The target is SdpR, a transcriptional repressor from Bacillus subtilis: MNNVFKAISDPTRRKILDLLKGGDMTAGDIAEHFNISKPSISHHLNILKQAEVISDHRKGQFIYYSLNTTVLQDSINWMLNFINKGDNDL

The starting design is a 93-residue minibinder: SFYRELPRKLRRLGRAVDGGAPVSEIVSAAEDVYNLLKKWLEEHGESVDSERFKRAVELKDEERKRREVEREMRKIFRKFLDKLAEIEEKENQ

The site centers on a hydrophobic stretch of target helix carrying W78, M79, F82 and I83, with target F5 nearby. The binder meets it with helices 1 and 4. Every structure and every effect on binding described here comes from computation, not measurement. Each candidate is built on, and compared with, the best design so far, called the reference.

The first candidate is L13W+E70N+L84M. In the reference, these binder residues touch target W78, F82 and F5, respectively. The predicted binding outcome is a wash, and the starting design stays. The candidate cannot be placed reliably on the target, so its contacts offer no explanation.

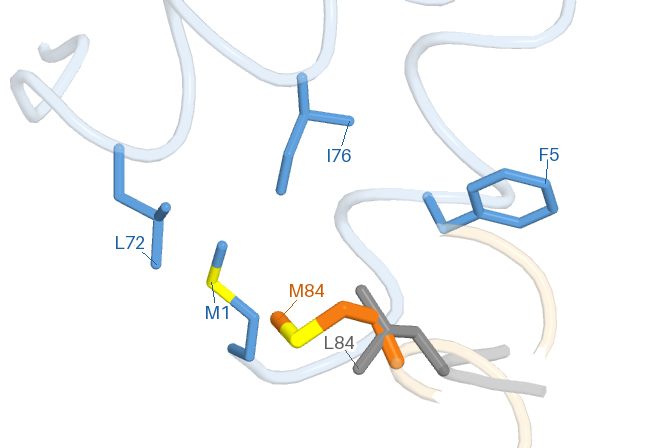
L84M near target F5, L72 and I76, with the old side chain gray, the new one orange and target residues blue. These views use one predicted model apiece and draw its polar contacts as dashes; a bond that most other predictions lack is treated as absent in the text.

Next is R74Y+F77I+E88L. Binder R74 lies against target F82, I83 and G86, binder F77 against W78, M79, F82 and I83, and binder E88 against N3. Bottom line: poorer predicted binding. The new arrangement is uncertain. Changing two central residues at once may spoil the fit, but no single substitution can be blamed.

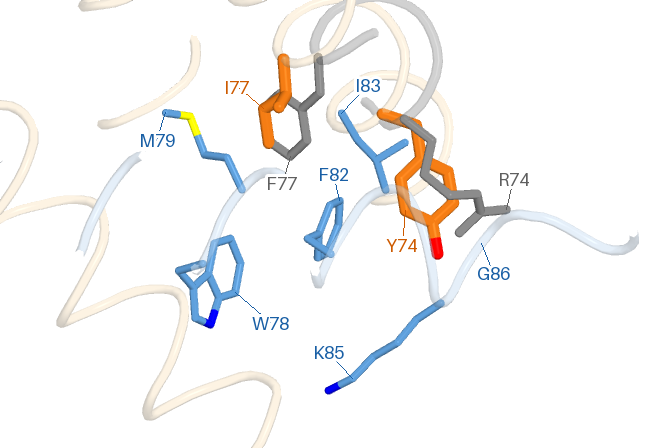
F77I and R74Y beside target W78, M79, F82 and I83.

E70Y replaces a binder glutamate that rests against target F82. For binding, it is predicted to be slightly beneficial, and it enters the reference. The tyrosine keeps the same partner. An aromatic ring is plausibly a somewhat better neighbor for phenylalanine than a charged side chain is.

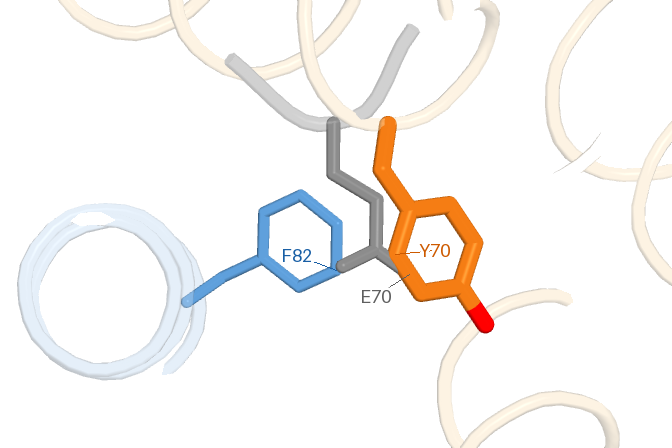
E70Y beside target F82.

P7E changes a proline in binder helix 1 that contacts target V71. Against the reference, the computed outcome is a draw, so proline stays. The glutamate's position on the target is too uncertain to interpret.

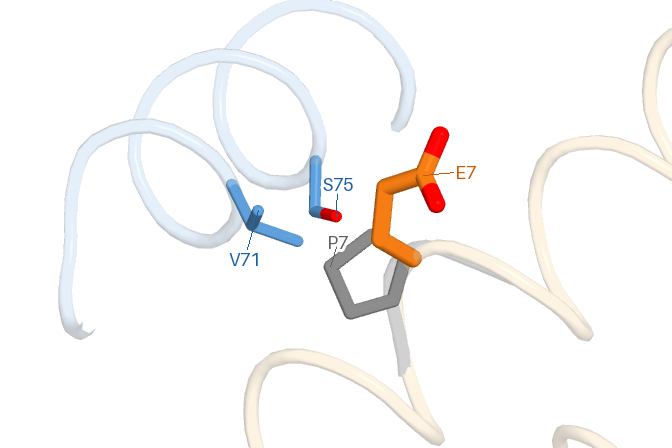
P7E near target V71 and S75, with the old binder laid onto the new pose.

Y70L+D82E alters the binder tyrosine on target F82 and a binder aspartate with no lasting target contact. The upshot: predicted binding is unaffected, and neither is kept. Binder L70 still meets F82, while binder L81 and E88 gain contacts with target F5. This suggests that position 70 does not need a ring.

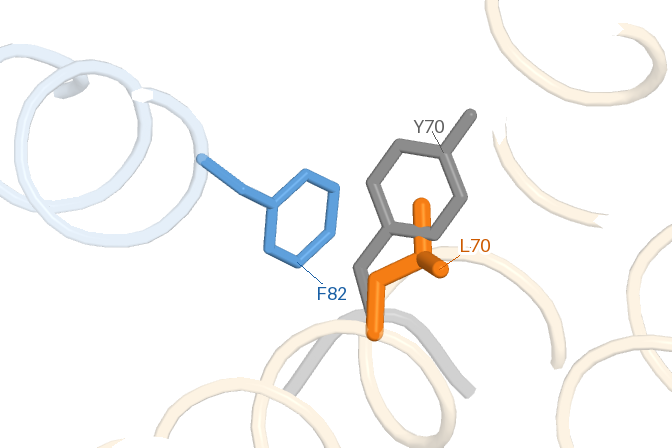
Y70L beside target F82.

In L6Y+F77M, binder L6 only grazes target L72 and M79, whereas binder F77 sits among W78, M79, F82 and I83. The pair is predicted to be detrimental to binding. No dependable structure emerges. Flexible methionine might fill the central patch less well, or tyrosine might crowd its edge.

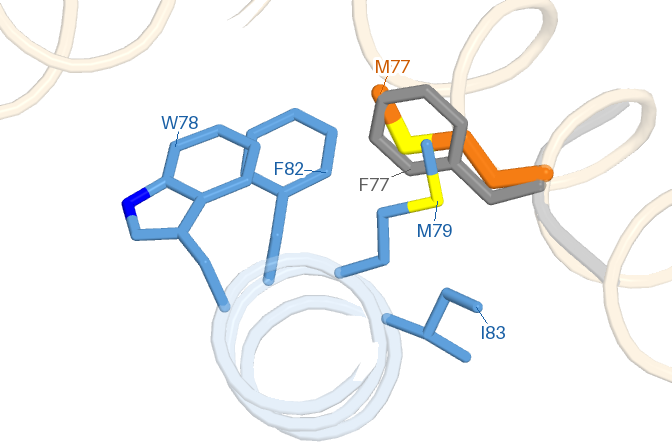
F77M among target W78, M79, F82 and I83, with the old binder laid onto the new pose.

L6S+R74A shortens the same binder leucine and the arginine that lies along target F82, I83 and G86. The modelled binding outcome is a loss. The new contacts are unclear, though both substitutions remove side-chain surface that could cover the target, which may be the cost.

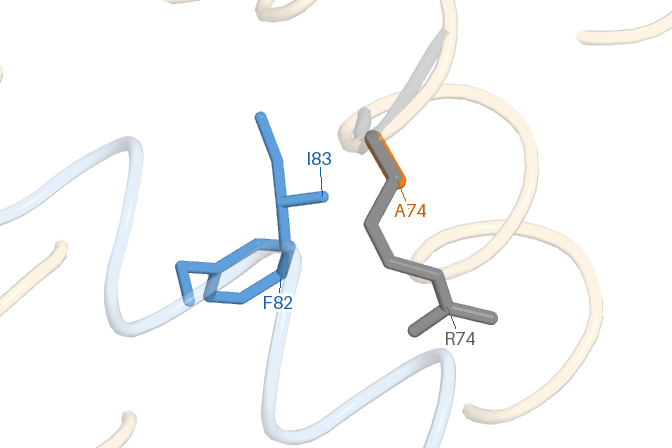
R74A near target F82 and I83, with the old binder laid onto the new pose.

R52K+N92D changes residues in binder helices 3 and 4, neither in regular contact with SdpR. Bottom line: no expected change in binding, and the reference stands. The new side chains also lack steady partners, but the binder shifts. Its F2 and Y3 reach target M1 and V4, while its R78 loses a salt bridge to target D87. Such gains and losses may cancel.

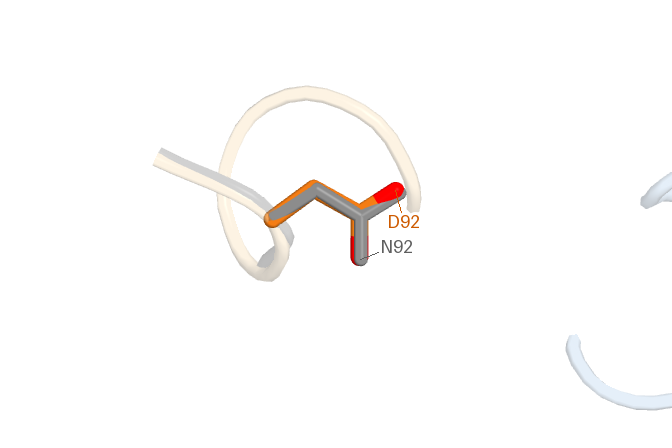
N92D, with the old binder laid onto the new pose and no target residue close enough to draw.

P7E+R71K+E89A combines changes to the proline on target V71, an arginine that brushes target L90, and a glutamate without a steady target partner. For binding, the set is computed to be harmful. Its placement is unresolved. Since P7E alone is neutral, the other substitutions, or their combination with it, are the likelier cause.

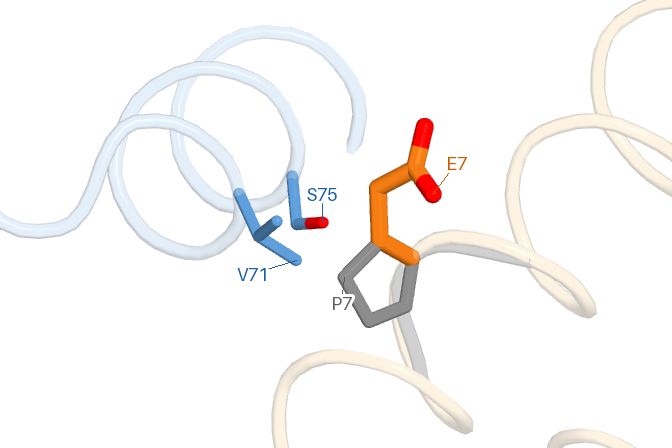
P7E beside target V71 and S75, with the old binder overlaid on the new pose.

P7E+D32E+M73I again replaces the proline on target V71. Binder D32, in helix 2, has no consistent target contact, and binder M73 only skims target F82. The predicted binding outcome is a large gain, and all three substitutions join the reference.

The binder settles into a different position. Its E7 hydrogen-bonds to target Q73, its I73 sits against F82, and its E32 remains unengaged. Binder L10 moves from target S75 and W78 to F5, binder V17 picks up W78 as F77 leaves it, and binder R74 hydrogen-bonds to the backbone of target F82. Branched isoleucine may seat the helix better while glutamate secures a polar edge, but their contributions cannot be separated.

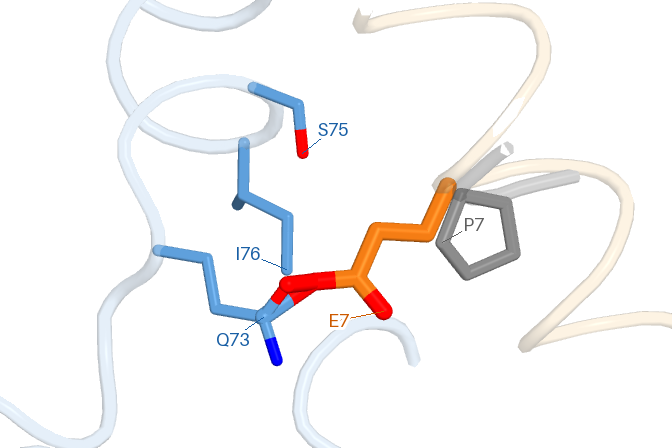
P7E near target Q73, S75 and I76, with the old binder laid onto the new pose.

E7L+V17I+Y70E changes the binder residues touching target Q73, W78 and F82, respectively. The verdict: predicted binding is about the same, so the reference holds. Binder L7 turns to target F5, I17 stays on W78, and E70 makes only glancing contact with F82. New polar links, from binder R11 to target S75 and binder R71 to target D89, may offset what is lost.

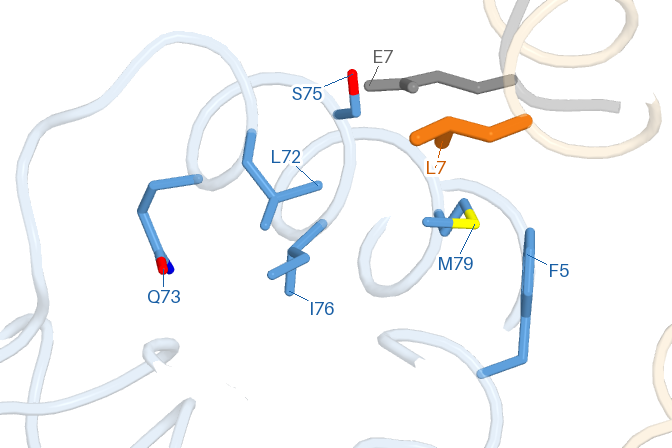
E7L near target F5, Q73, S75 and I76.

F77I+R78Q+E91Y falls entirely in helix 4. Binder F77 now touches target M79 and I83, and binder E91 grazes K6. Binder R78 lies against target I83, hydrogen-bonds to its backbone and forms a salt bridge with D87. For binding, the set is predicted to be neutral, and it is not kept. Binder I77 retains both partners, Q78 only brushes the target, and Y91 makes no lasting contact. Isoleucine seems an adequate hydrophobic substitute here, although new contacts elsewhere could mask a cost.

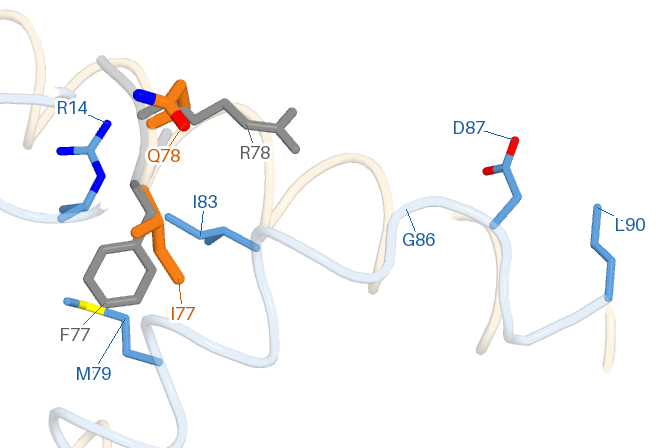
R78Q and F77I near target M79, I83 and D87.

G14R+W40F replaces a helix 1 glycine just within reach of target W78 and a helix 2 tryptophan outside the interface. The computed binding outcome is a slight gain, and both are carried forward. Binder R14 now lies against W78, binder E7 adds contact with target I76, and F40 stays uninvolved. Arginine's long, positively charged side chain suits an aromatic face, and it favors helices more than glycine does. Either property could help, though W40F may also contribute.

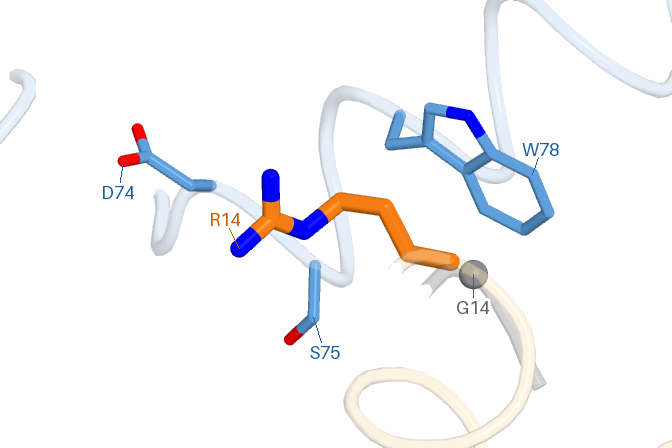
G14R near target D74, S75 and W78.

R78L+E91Q changes the binder arginine that contacts target I83 and bonds to its backbone, plus the glutamate that skims target K6. Bottom line: predicted binding is probably poorer. Binder L78 still touches I83 but cannot supply that side-chain hydrogen bond, and Q91 has no steady partner. A bond from binder D18 to target W78 also disappears. Because the earlier set containing R78Q is tolerated, these wider changes may matter as much as the arginine.

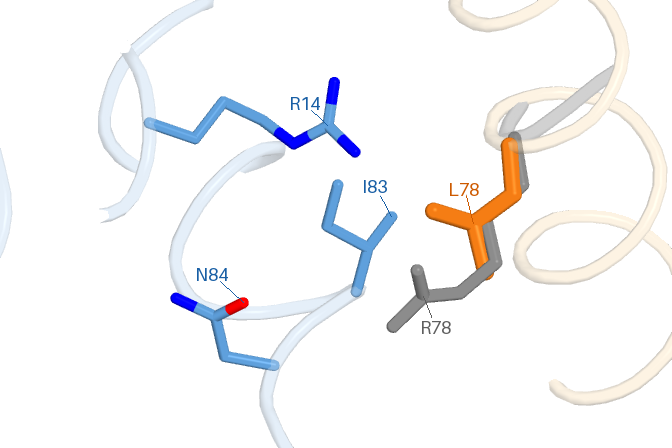
R78L near target R14, I83 and N84.

In Y3L+E7A, binder Y3 starts out against target N2 and F5, while binder E7 touches target Q73 and I76 and hydrogen-bonds to S75. For binding, the pair is predicted to be strongly detrimental. The binder has no well-defined placement. Trimming both side chains may leave the start of helix 1 with too little grip.

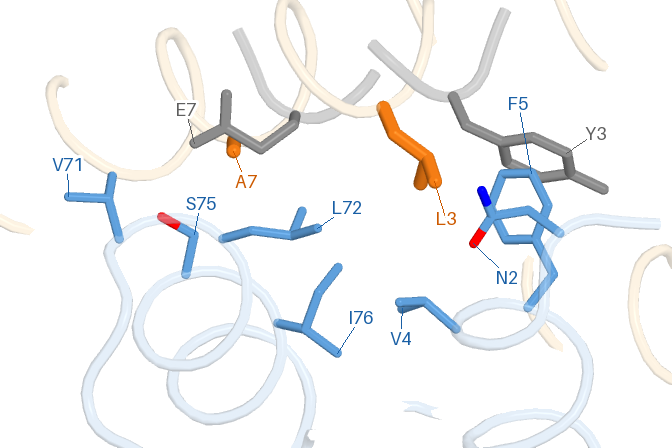
Y3L and E7A near target N2, F5, S75 and I76.

E7Y+R14D replaces that same binder glutamate and the arginine on target W78. Relative to the reference, the modelled outcome is a large loss in binding. Binder Y7 touches target F5 and bonds to S75, and D14 bonds to W78. However, binder L13 and V17 lose W78, and binder L10 trades target M79 for it. Helix 1 may cover the hydrophobic patch less well, a cost that hydrogen bonds need not repay.

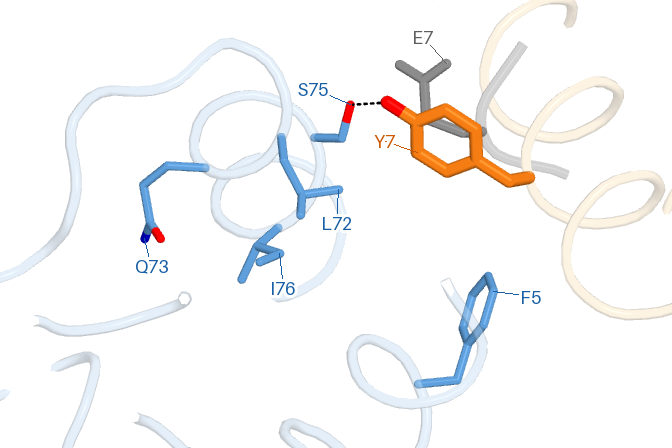
E7Y near target F5, Q73 and S75.

Y3L+L6Y+F77V alters binder residues that all touch target F5, with Y3 also reaching target N2, and F77 target M79 and I83. The result: much poorer predicted binding. No trustworthy contacts can be read out, but disrupting the shared fit around F5 is a reasonable guess.

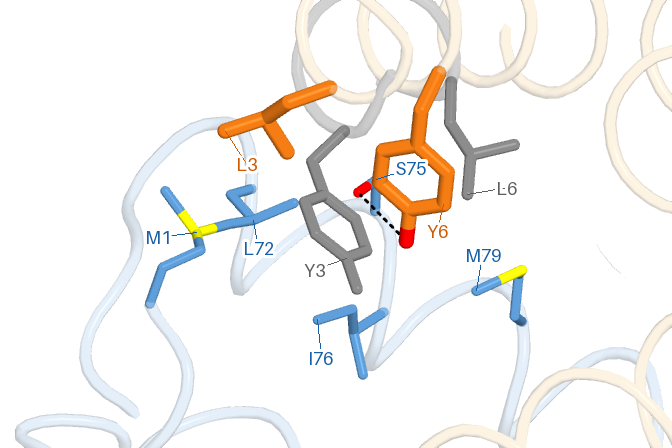
Y3L and L6Y near target M1, L72, I76 and M79, with the old binder laid onto the new pose.

The best design overall carries P7E+G14R+D32E+W40F+E70Y+M73I: SFYRELERKLRRLRRAVDGGAPVSEIVSAAEEVYNLLKKFLEEHGESVDSERFKRAVELKDEERKRREVYREIRKIFRKFLDKLAEIEEKENQ

It is predicted to bind far better than the starting design, with moderate confidence in the modelled interface.

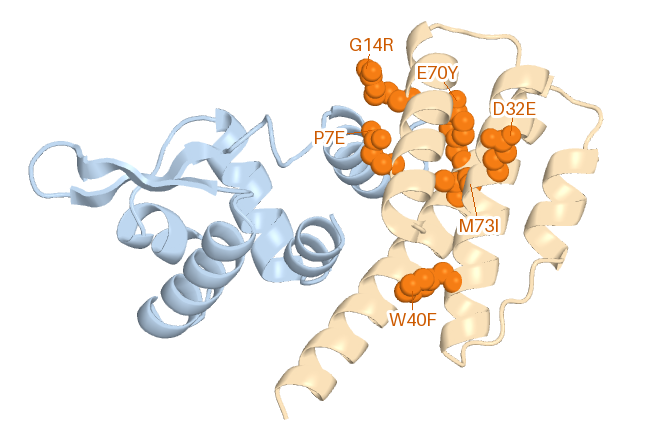
The final complex, with the target pale blue, the binder pale orange and side chains that differ from the start as orange spheres.

The predictions favor a binder that covers SdpR's exposed hydrophobic residues with two helices. Target F5 takes aromatic and aliphatic side chains, here binder Y3, L6, L10, F77, F80 and L84. Target W78 takes binder L13, V17 and the long side chain of R14, with a hydrogen bond from D18. Target F82 takes binder Y70, I73 and R74, although position 70 is fairly forgiving. Binder position 77 also covers target M79 and I83. Phenylalanine is the safest choice there, with isoleucine tolerated in one combination.

Around that core, the favored design has long polar side chains: binder E7 bonds to target S75, binder R74 and R78 to the target backbone at F82 and I83, and binder E88 pairs with target R13. The predictions argue against shrinking binder Y3 and E7 together, combining tyrosine at 7 with aspartate at 14, or reworking several neighbors of target F5 at once. They also favor keeping binder L6 and R74, since every candidate replacing either fares worse, though always alongside other substitutions.